# A nanobody against the loops and strands of a PH domain

A proline sat in the middle of this binding site, at the end of a loop, where all three CDRs of the starting nanobody reached it. The target was a PH domain-containing protein from Intramacronucleata, and the binder was a 119-residue VHH. Every structure and binding outcome described here was computed, not measured.

Target sequence: MIMKEGWIFKRSRYLQQWKKRYAVLTKDHLLTFREKGTYINPTEAIKMDVCSTVKSSDDEINKEFSFKLDIAGTTFFFYAESYEEKEGWIGALGRSMIKPSIMIDEAFDNEYM

Starting nanobody: QVKLQESGGGLVQPGGSLRLSCASSVPLDDLVYIGWYRQAPGKQRELVAGILVKELIQYADSVKGRFTISRDDAKNTVFLQMNSLTTEDTAVYYCNAATLRRDGSVHYWGQGTQVTVSS

Modelled complex:
């Protein structure tokens, strides 16, 4: 199930260059591709269950509409084409990192992983 | 290096079924992608079915509802169940897998297994 998808800019890990990527957020992964369409050649496959934070990075890296995704030992940086798209991605990614743990019925307390 | 070995091909009558297997030399969790392609004589190789990161399953339109891809992680094996076969399904079927490296995917291919659907 795809939760959010669209074009975004991702900073490469080695050369720190901004690359246009098609991003696809599933229940458990953030995937990036060079092309929209057949999903067989990802450039990243980031497991959401090992991510710790997602937040704005405009001031941190001096890049408008940017945000970051922290994983133990690694940070990924992205930027969107607008404030609205940036906020949409932060929200979607944040929700994917919050897992219902023991919800069995309609009356429940949320717990987090 | 990933080595892939297909099996289960053969001759079958129209309307019949076959189950293809692809054994991987590495655990399936080491692969970002594993799937099946086919190539009929004189045609380009085409996607049949694939699994990306255990979450996204794709099928070619021509096989939807008839073919099912599945995996057995304990056996490092992926399967293609092919039902309601027609002569248009005749092709060499290839297993394909990918690993993620730096900024891209590296693909590995098996040698292929022949499927022939004829009366």
């Amino acid at each position: 199930m795809i939760m959010k998808e669209g074009w975004i800019f991702k900073r490469s890990r080695y050369l720190q260059q901004w690359k246009k990527r098609y991003a696809v957020l599933t229940k458990d992964h953030l995937l990036t591709f060079r092309e929209k369409g057949t999903y067989i050649n990802p450039t990243e496959a980031i497991k959401m269950d090992v991510c710790s934070t997602v937040k704005s990075s405009d001031d941190e890296i001096n890049k408008e509409f940017s945000f970051k995704l922290d994983i133990a030992g690694t940070t990924f940086f992205f930027y969107a084409e607008s404030y609205e798209e940036k906020e949409g991605w932060i929200g979607a990614l944040g929700r994917s990192m919050i897992k219902p743990s023991i919800m069995i019925d309609e009356a429940f307390d949320n717990e987090y992983m | 290096q990933v080595k892939l070995q297909e099996s289960g091909g053969g001759l079958v009558q129209p309307g019949g079924s076959l189950r293809l297997s692809c054994a991987s030399s590495v655990p399936l969790d080491d692969l970002v992608y594993i799937g099946w392609y086919r190539q009929a004589p004189g045609k380009q190789r085409e996607l049949v079915a694939g699994i990306l990161v255990k979450e996204l399953i794709q099928y070619a339109d021509s096989v939807k509802g008839r073919f099912t891809i599945s995996r057995d992680d304990a056996k490092n094996t992926v399967f293609l169940q092919m039902n309601s076969l027609t002569t248009e399904d005749t092709a060499v079927y290839y297993c394909n897998a990918a690993t993620l490296r730096r900024d891209g995917s590296v693909h590995y291919w098996g040698q292929g297994t022949q499927v022939t659907v004829s009366s």

Numbering runs sequentially along each chain, without an antibody scheme. The proline was target Pro42, with Tyr39, Ile40 and Asn41 before it and a strand of Thr43, Glu44 and Ala45 after it. Binder CDR2 reached across to target Thr26, His29, Leu31 and Phe33, while CDR3 extended toward a basic patch around target Arg34. Each mutant was made from the baseline, the best design up to that point, and compared with it.

## CDR3 and CDR1 around the proline

The first substitution was Leu100 to Gly in CDR3, and predicted binding held. The leucine had lain across target Pro42, Thr43, Glu44 and Ala45, whereas glycine made no lasting contact. Binder Val32 also lost Pro42, but binder Leu56 gained target Leu31 and Tyr39, which may have compensated. The baseline was unchanged.

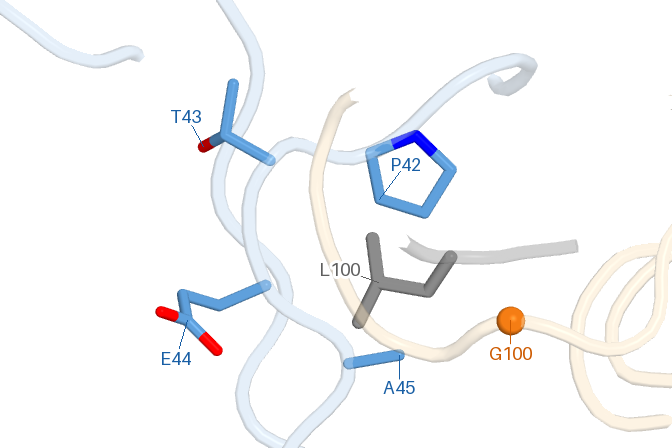
Binder Leu100 to Gly beside target Pro42, Thr43, Glu44 and Ala45, with the old side chain gray, the new one orange and target residues blue. The close-ups each come from a single predicted structure, whose polar contacts are dashed; the text follows the consensus of the predictions, so the two can differ.

The Leu100 to Lys mutant fell far short of the baseline in predicted binding. Lysine hydrogen-bonded to the backbone of target Thr43 and touched Glu44 without forming a salt bridge, and it gave up Pro42 and Ala45. Since glycine had been tolerated, lost packing alone was an unlikely cause. A long, charged side chain may have been costly to accommodate here.

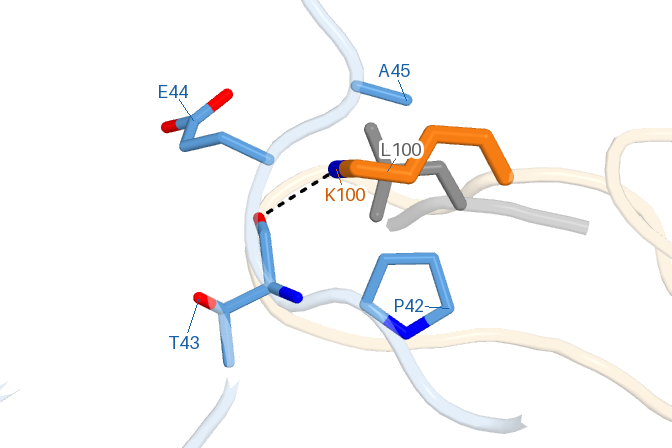
Binder Leu100 to Lys, with target Pro42 through Ala45.

In silico, the affinity of a mutant combining Tyr33 to Gly in CDR1 with Asp103 to Leu in CDR3 was on par with the baseline. Glycine abandoned target Ile40, which binder Leu47 now touched. Leucine lost the aspartate's salt bridges to target Arg21 and Arg34 but kept the main-chain hydrogen bond to Arg34. Neither original side chain seemed indispensable, although the pairing hid their separate effects. Neither substitution was kept.

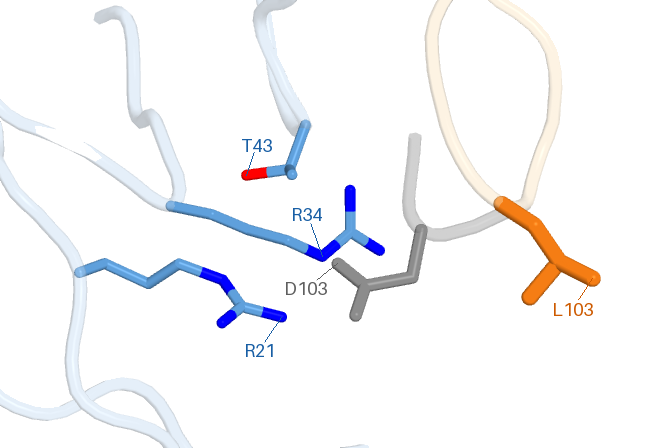
Binder Asp103 to Leu, with target Arg21, Arg34 and Thr43.

Against the baseline, Ser105 to Leu in CDR3 was predicted to be weaker. Serine had rested against target Asn41 and hydrogen-bonded to the backbone of Pro42. Leucine touched both residues but had no hydroxyl to make that bond. Binder His107 also lost its bond to the backbone of target Ile40, suggesting that the larger side chain disturbed the loop's fit.

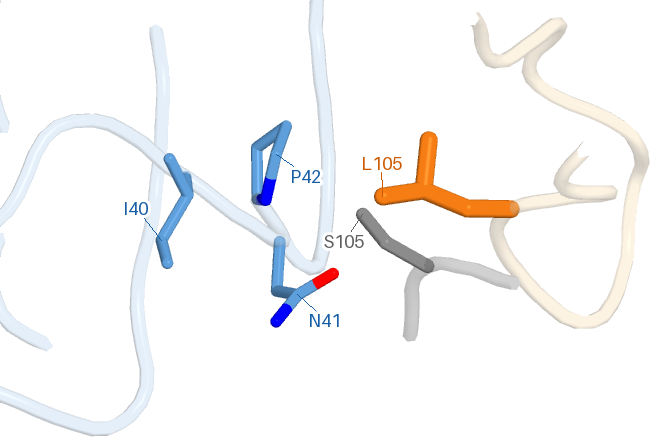
Binder Ser105 to Leu, with target Ile40, Asn41 and Pro42.

## The hydrophobic cluster and the basic patch

Next came Leu52 to Tyr in CDR2, and predicted binding worsened sharply. Leucine had nestled among target Phe33, Tyr39 and Pro42. The mutant could not be placed reliably on the target, so its contacts were unknown. A rigid ring with a polar tip was plausibly too much for this hydrophobic space.

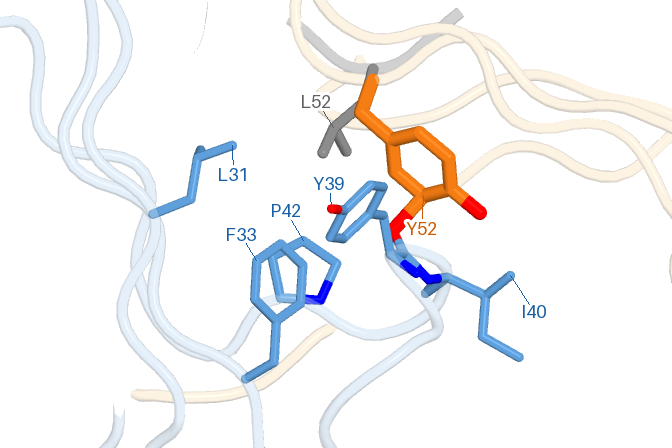
Binder Leu52 to Tyr, with target Leu31, Phe33, Tyr39 and Pro42.

The mutant carrying Tyr33 to Phe and Asp103 to Glu outperformed the baseline in predicted binding. Binder Phe33 kept the contact with target Ile40, which evidently needed no hydroxyl. Glutamate, one carbon longer than aspartate, exchanged the salt bridges to target Arg21 and Arg34 for one to Lys10. It also lay against target Ser12 and Arg13 and hydrogen-bonded to the Arg13 backbone, though it came near the like charge of Glu44. The extra reach may have helped, but neither substitution was tested alone. Both entered the baseline.

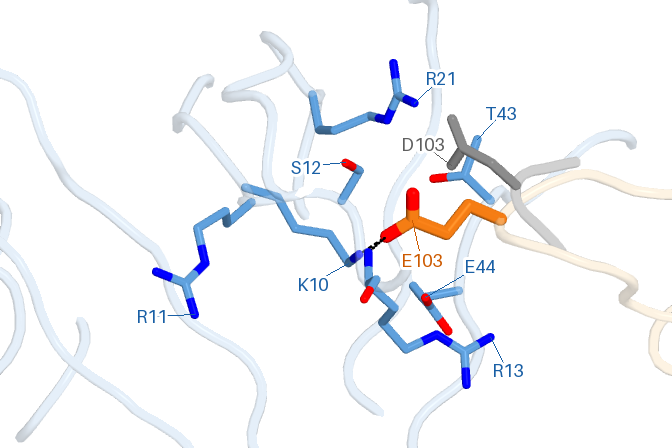
Binder Asp103 to Glu, with target Lys10, Ser12, Arg13, Arg21 and Glu44.

For Val53 to Ile in CDR2, computed affinity declined relative to the new baseline. Both side chains touched target His29 and Leu31, so the contacts did not explain the loss. There may have been little room for an extra methyl group.

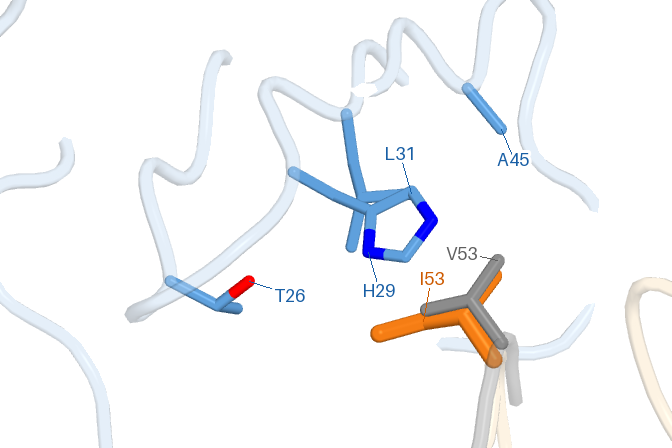
Binder Val53 to Ile, with target Thr26, His29, Leu31 and Ala45.

Compared with the baseline, Gly104 to Asp in CDR3 was predicted to be stronger. Glycine had only grazed target Arg34, Pro42 and Thr43. Aspartate formed a salt bridge with Arg34, which had lost its acidic partner when binder Glu103 turned to target Lys10. That pairing probably explained the gain, which came even though binder Leu100 slipped off Pro42. Asp104 was carried forward.

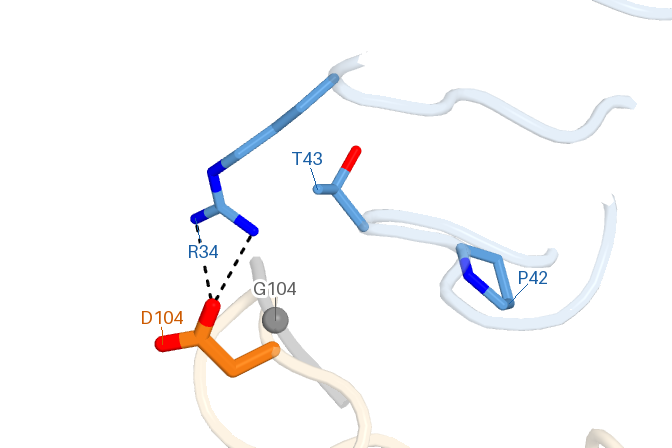
Binder Gly104 to Asp, with target Arg34, Pro42 and Thr43.

## The edges of the site

Leu56 to Ser in CDR2 was paired with Arg102 to Lys in CDR3, and predicted binding worsened. Leucine had covered target Ile2 and Thr26, while the small, polar serine held on to neither. Binder Glu55 also lost its hydrogen bonds to the backbone of target Lys27 and Asp28. Lysine touched target Tyr14 as arginine had, making position 56 the likelier cause, though the pair could not prove it.

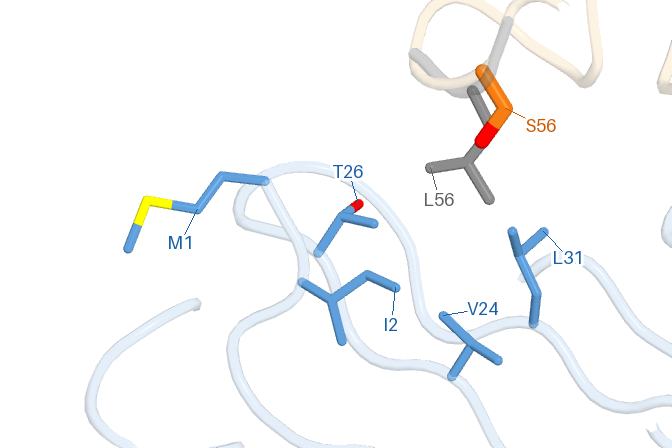
Binder Leu56 to Ser, with target Met1, Ile2, Thr26 and Leu31.

The Leu56 to Ile mutant paralleled the baseline in predicted binding. Isoleucine kept target Thr26 and traded Ile2 for Tyr39, while binder Glu55 gained a bond to the backbone of target His29. This edge seemed to accept either shape of bulky aliphatic side chain. Leucine stayed in the baseline.

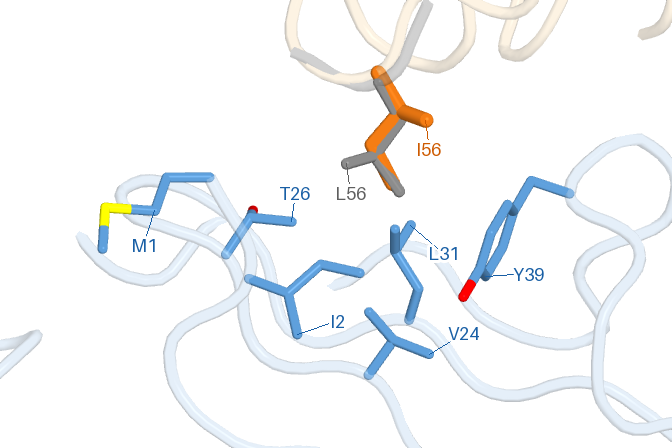
Binder Leu56 to Ile, with target Ile2, Thr26, Leu31 and Tyr39.

## CDR3 along the target backbone

With Leu100 to Phe and Ser105 to Gly together, modelled affinity dropped far below the baseline. Phenylalanine kept target Thr43 and Glu44 and added Pro42. Glycine lost serine's hydrogen bond to the Pro42 backbone and only brushed the loop, and binder His107 lost its bond to target Ile40. Crowding by the ring, loss of the hydroxyl, or both could have been responsible.

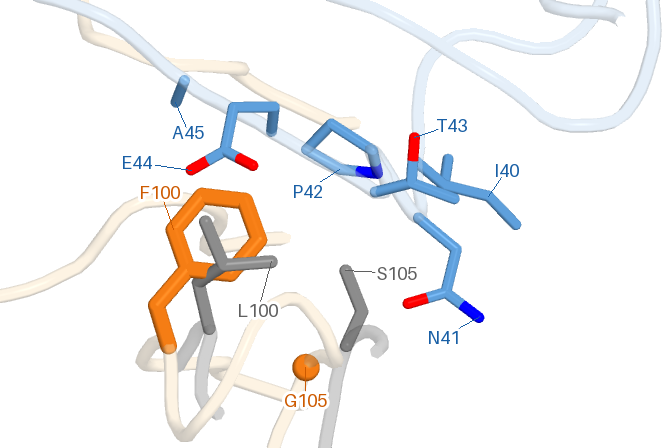
Binder Leu100 to Phe and Ser105 to Gly, with target Ile40 through Ala45.

Set against the baseline, Ser105 to Asp was predicted to be far weaker. Aspartate still touched target Asn41, but a carboxylate cannot donate a hydrogen bond to a backbone carbonyl, and the bond to Pro42 disappeared. Binder His107 again lost its bond to target Ile40, and binder Leu52 lost target Tyr39. An acid had suited the position next door, where an arginine awaited it, but here the charge found no partner.

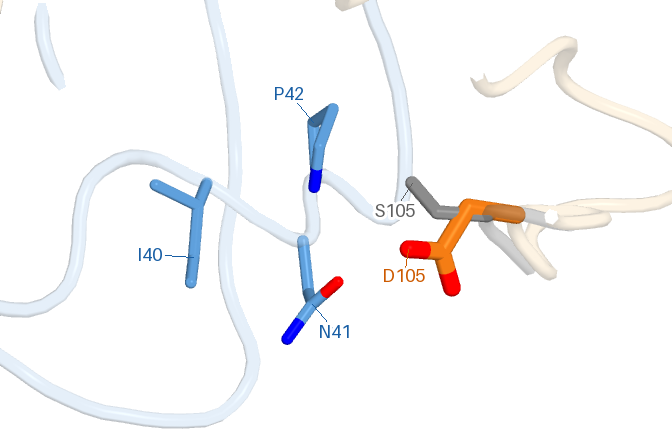
Binder Ser105 to Asp, with target Ile40, Asn41 and Pro42.

Further along CDR3 came His107 to Asn, and predicted binding improved. Histidine had hydrogen-bonded to target Asn41 and to the Ile40 backbone, and asparagine kept only the Asn41 bond. Elsewhere, binder Gln58 exchanged packing against target Tyr39 for a bond to the Thr38 backbone, and binder Glu103 lost its main-chain bond to target Arg34. These contacts did not clearly account for the gain, but they suggested that the Ile40 bond was dispensable. Asn107 joined the baseline.

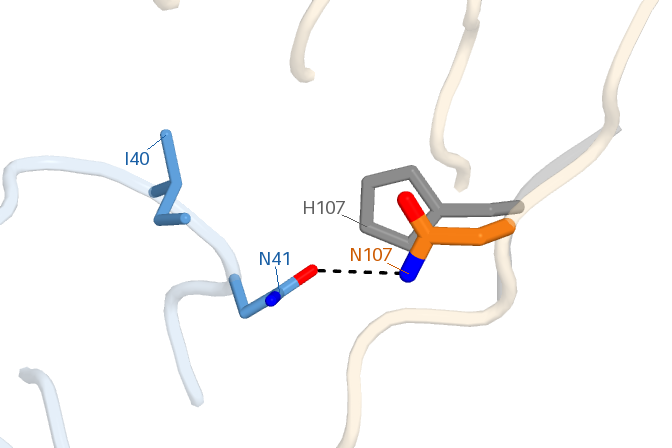
Binder His107 to Asn, with target Ile40 and Asn41.

## CDR2 and CDR3 on either side of the proline

The mutant with Leu52 to Trp and Ser105 to Thr greatly underperformed the baseline in predicted binding. Tryptophan kept target Phe33 and Tyr39 and bonded to the Tyr39 backbone, but lost Leu31 and Pro42. Threonine preserved the hydrogen bond to Pro42 while losing target Asn41. The earlier tyrosine result made bulk at position 52 a plausible cause, although threonine could have contributed.

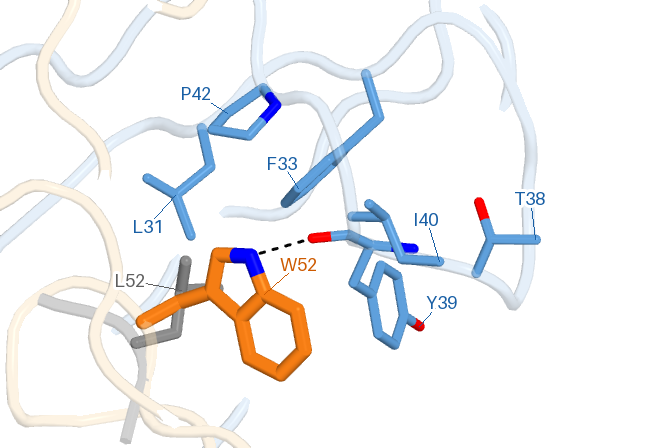
Binder Leu52 to Trp, with target Leu31, Phe33, Tyr39 and Pro42.

In silico, the affinity of the Val53 to Gly mutant declined relative to the baseline. Glycine left target Leu31 and scarcely reached His29. Neighboring contacts shifted too, with binder Glu55 losing target Asp28 and binder Lys54 picking it up. Together with the isoleucine result, this suggested a space closely matched to valine.

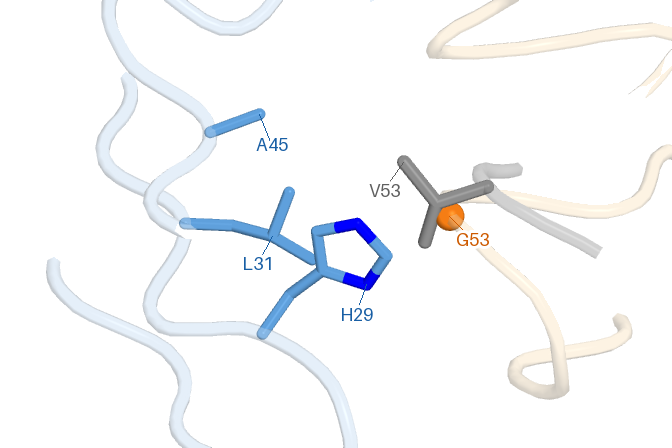
Binder Val53 to Gly, with target His29, Leu31 and Ala45.

Relative to the baseline, Arg102 to Pro with Ser105 to Tyr was predicted to be far weaker. Arginine had by then only skimmed target Tyr14, and proline lay against target Arg13 instead. Tyrosine touched target Asn41 and Pro42 but lacked serine's backbone bond, much as leucine had. Binder Val32, Phe33 and Leu52 lost target Pro42, Ile40 and Leu31, respectively. The ring may have wedged the interface apart, or proline may have strained CDR3.

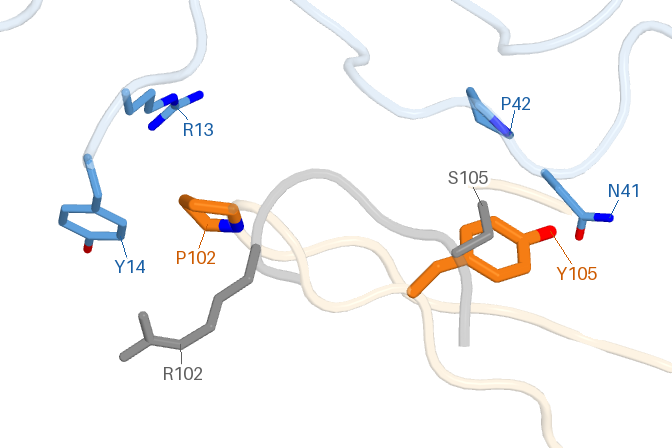
Binder Ser105 to Tyr and Arg102 to Pro, with target Arg13, Tyr14, Asn41 and Pro42.

## What this target wants from a binder

The best design carried Tyr33 to Phe, Asp103 to Glu, Gly104 to Asp and His107 to Asn. It was predicted to bind far better than the starting nanobody, with a confidently modelled interface.

Final nanobody: QVKLQESGGGLVQPGGSLRLSCASSVPLDDLVFIGWYRQAPGKQRELVAGILVKELIQYADSVKGRFTISRDDAKNTVFLQMNSLTTEDTAVYYCNAATLRREDSVNYWGQGTQVTVSS

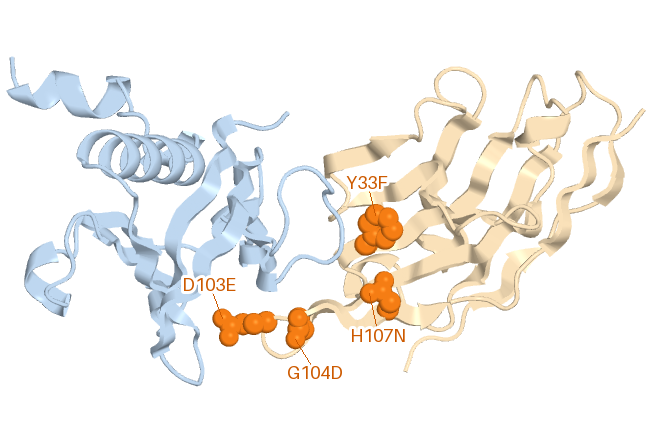
The whole final complex, with the target pale blue, the binder pale orange and the side chains that differ from the start shown as orange spheres.

The predictions favored closely fitted aliphatic side chains in CDR2: Leu52 among target Leu31, Phe33, Tyr39 and Pro42, Val53 against target His29 and Leu31, and leucine or isoleucine at binder position 56. Binder Val32, Glu55 and Gln58 also contacted the target but were never varied.

In CDR3, they favored serine at position 105, bonded to the target Pro42 backbone, and asparagine at 107, bonded to target Asn41. Acids were favored where they could reach a positive charge, with binder Asp104 at target Arg34 and binder Glu103 at target Lys10, although Glu103 was only tested alongside binder Phe33.

The changes to avoid, by these predictions, were aromatic rings at binder position 52, a larger or missing side chain at 53, lysine at 100, and leucine or aspartate at 105. Serine at 56, phenylalanine at 100, lysine or proline at 102, and the other replacements at 105 were suspect, but appeared only in pairs.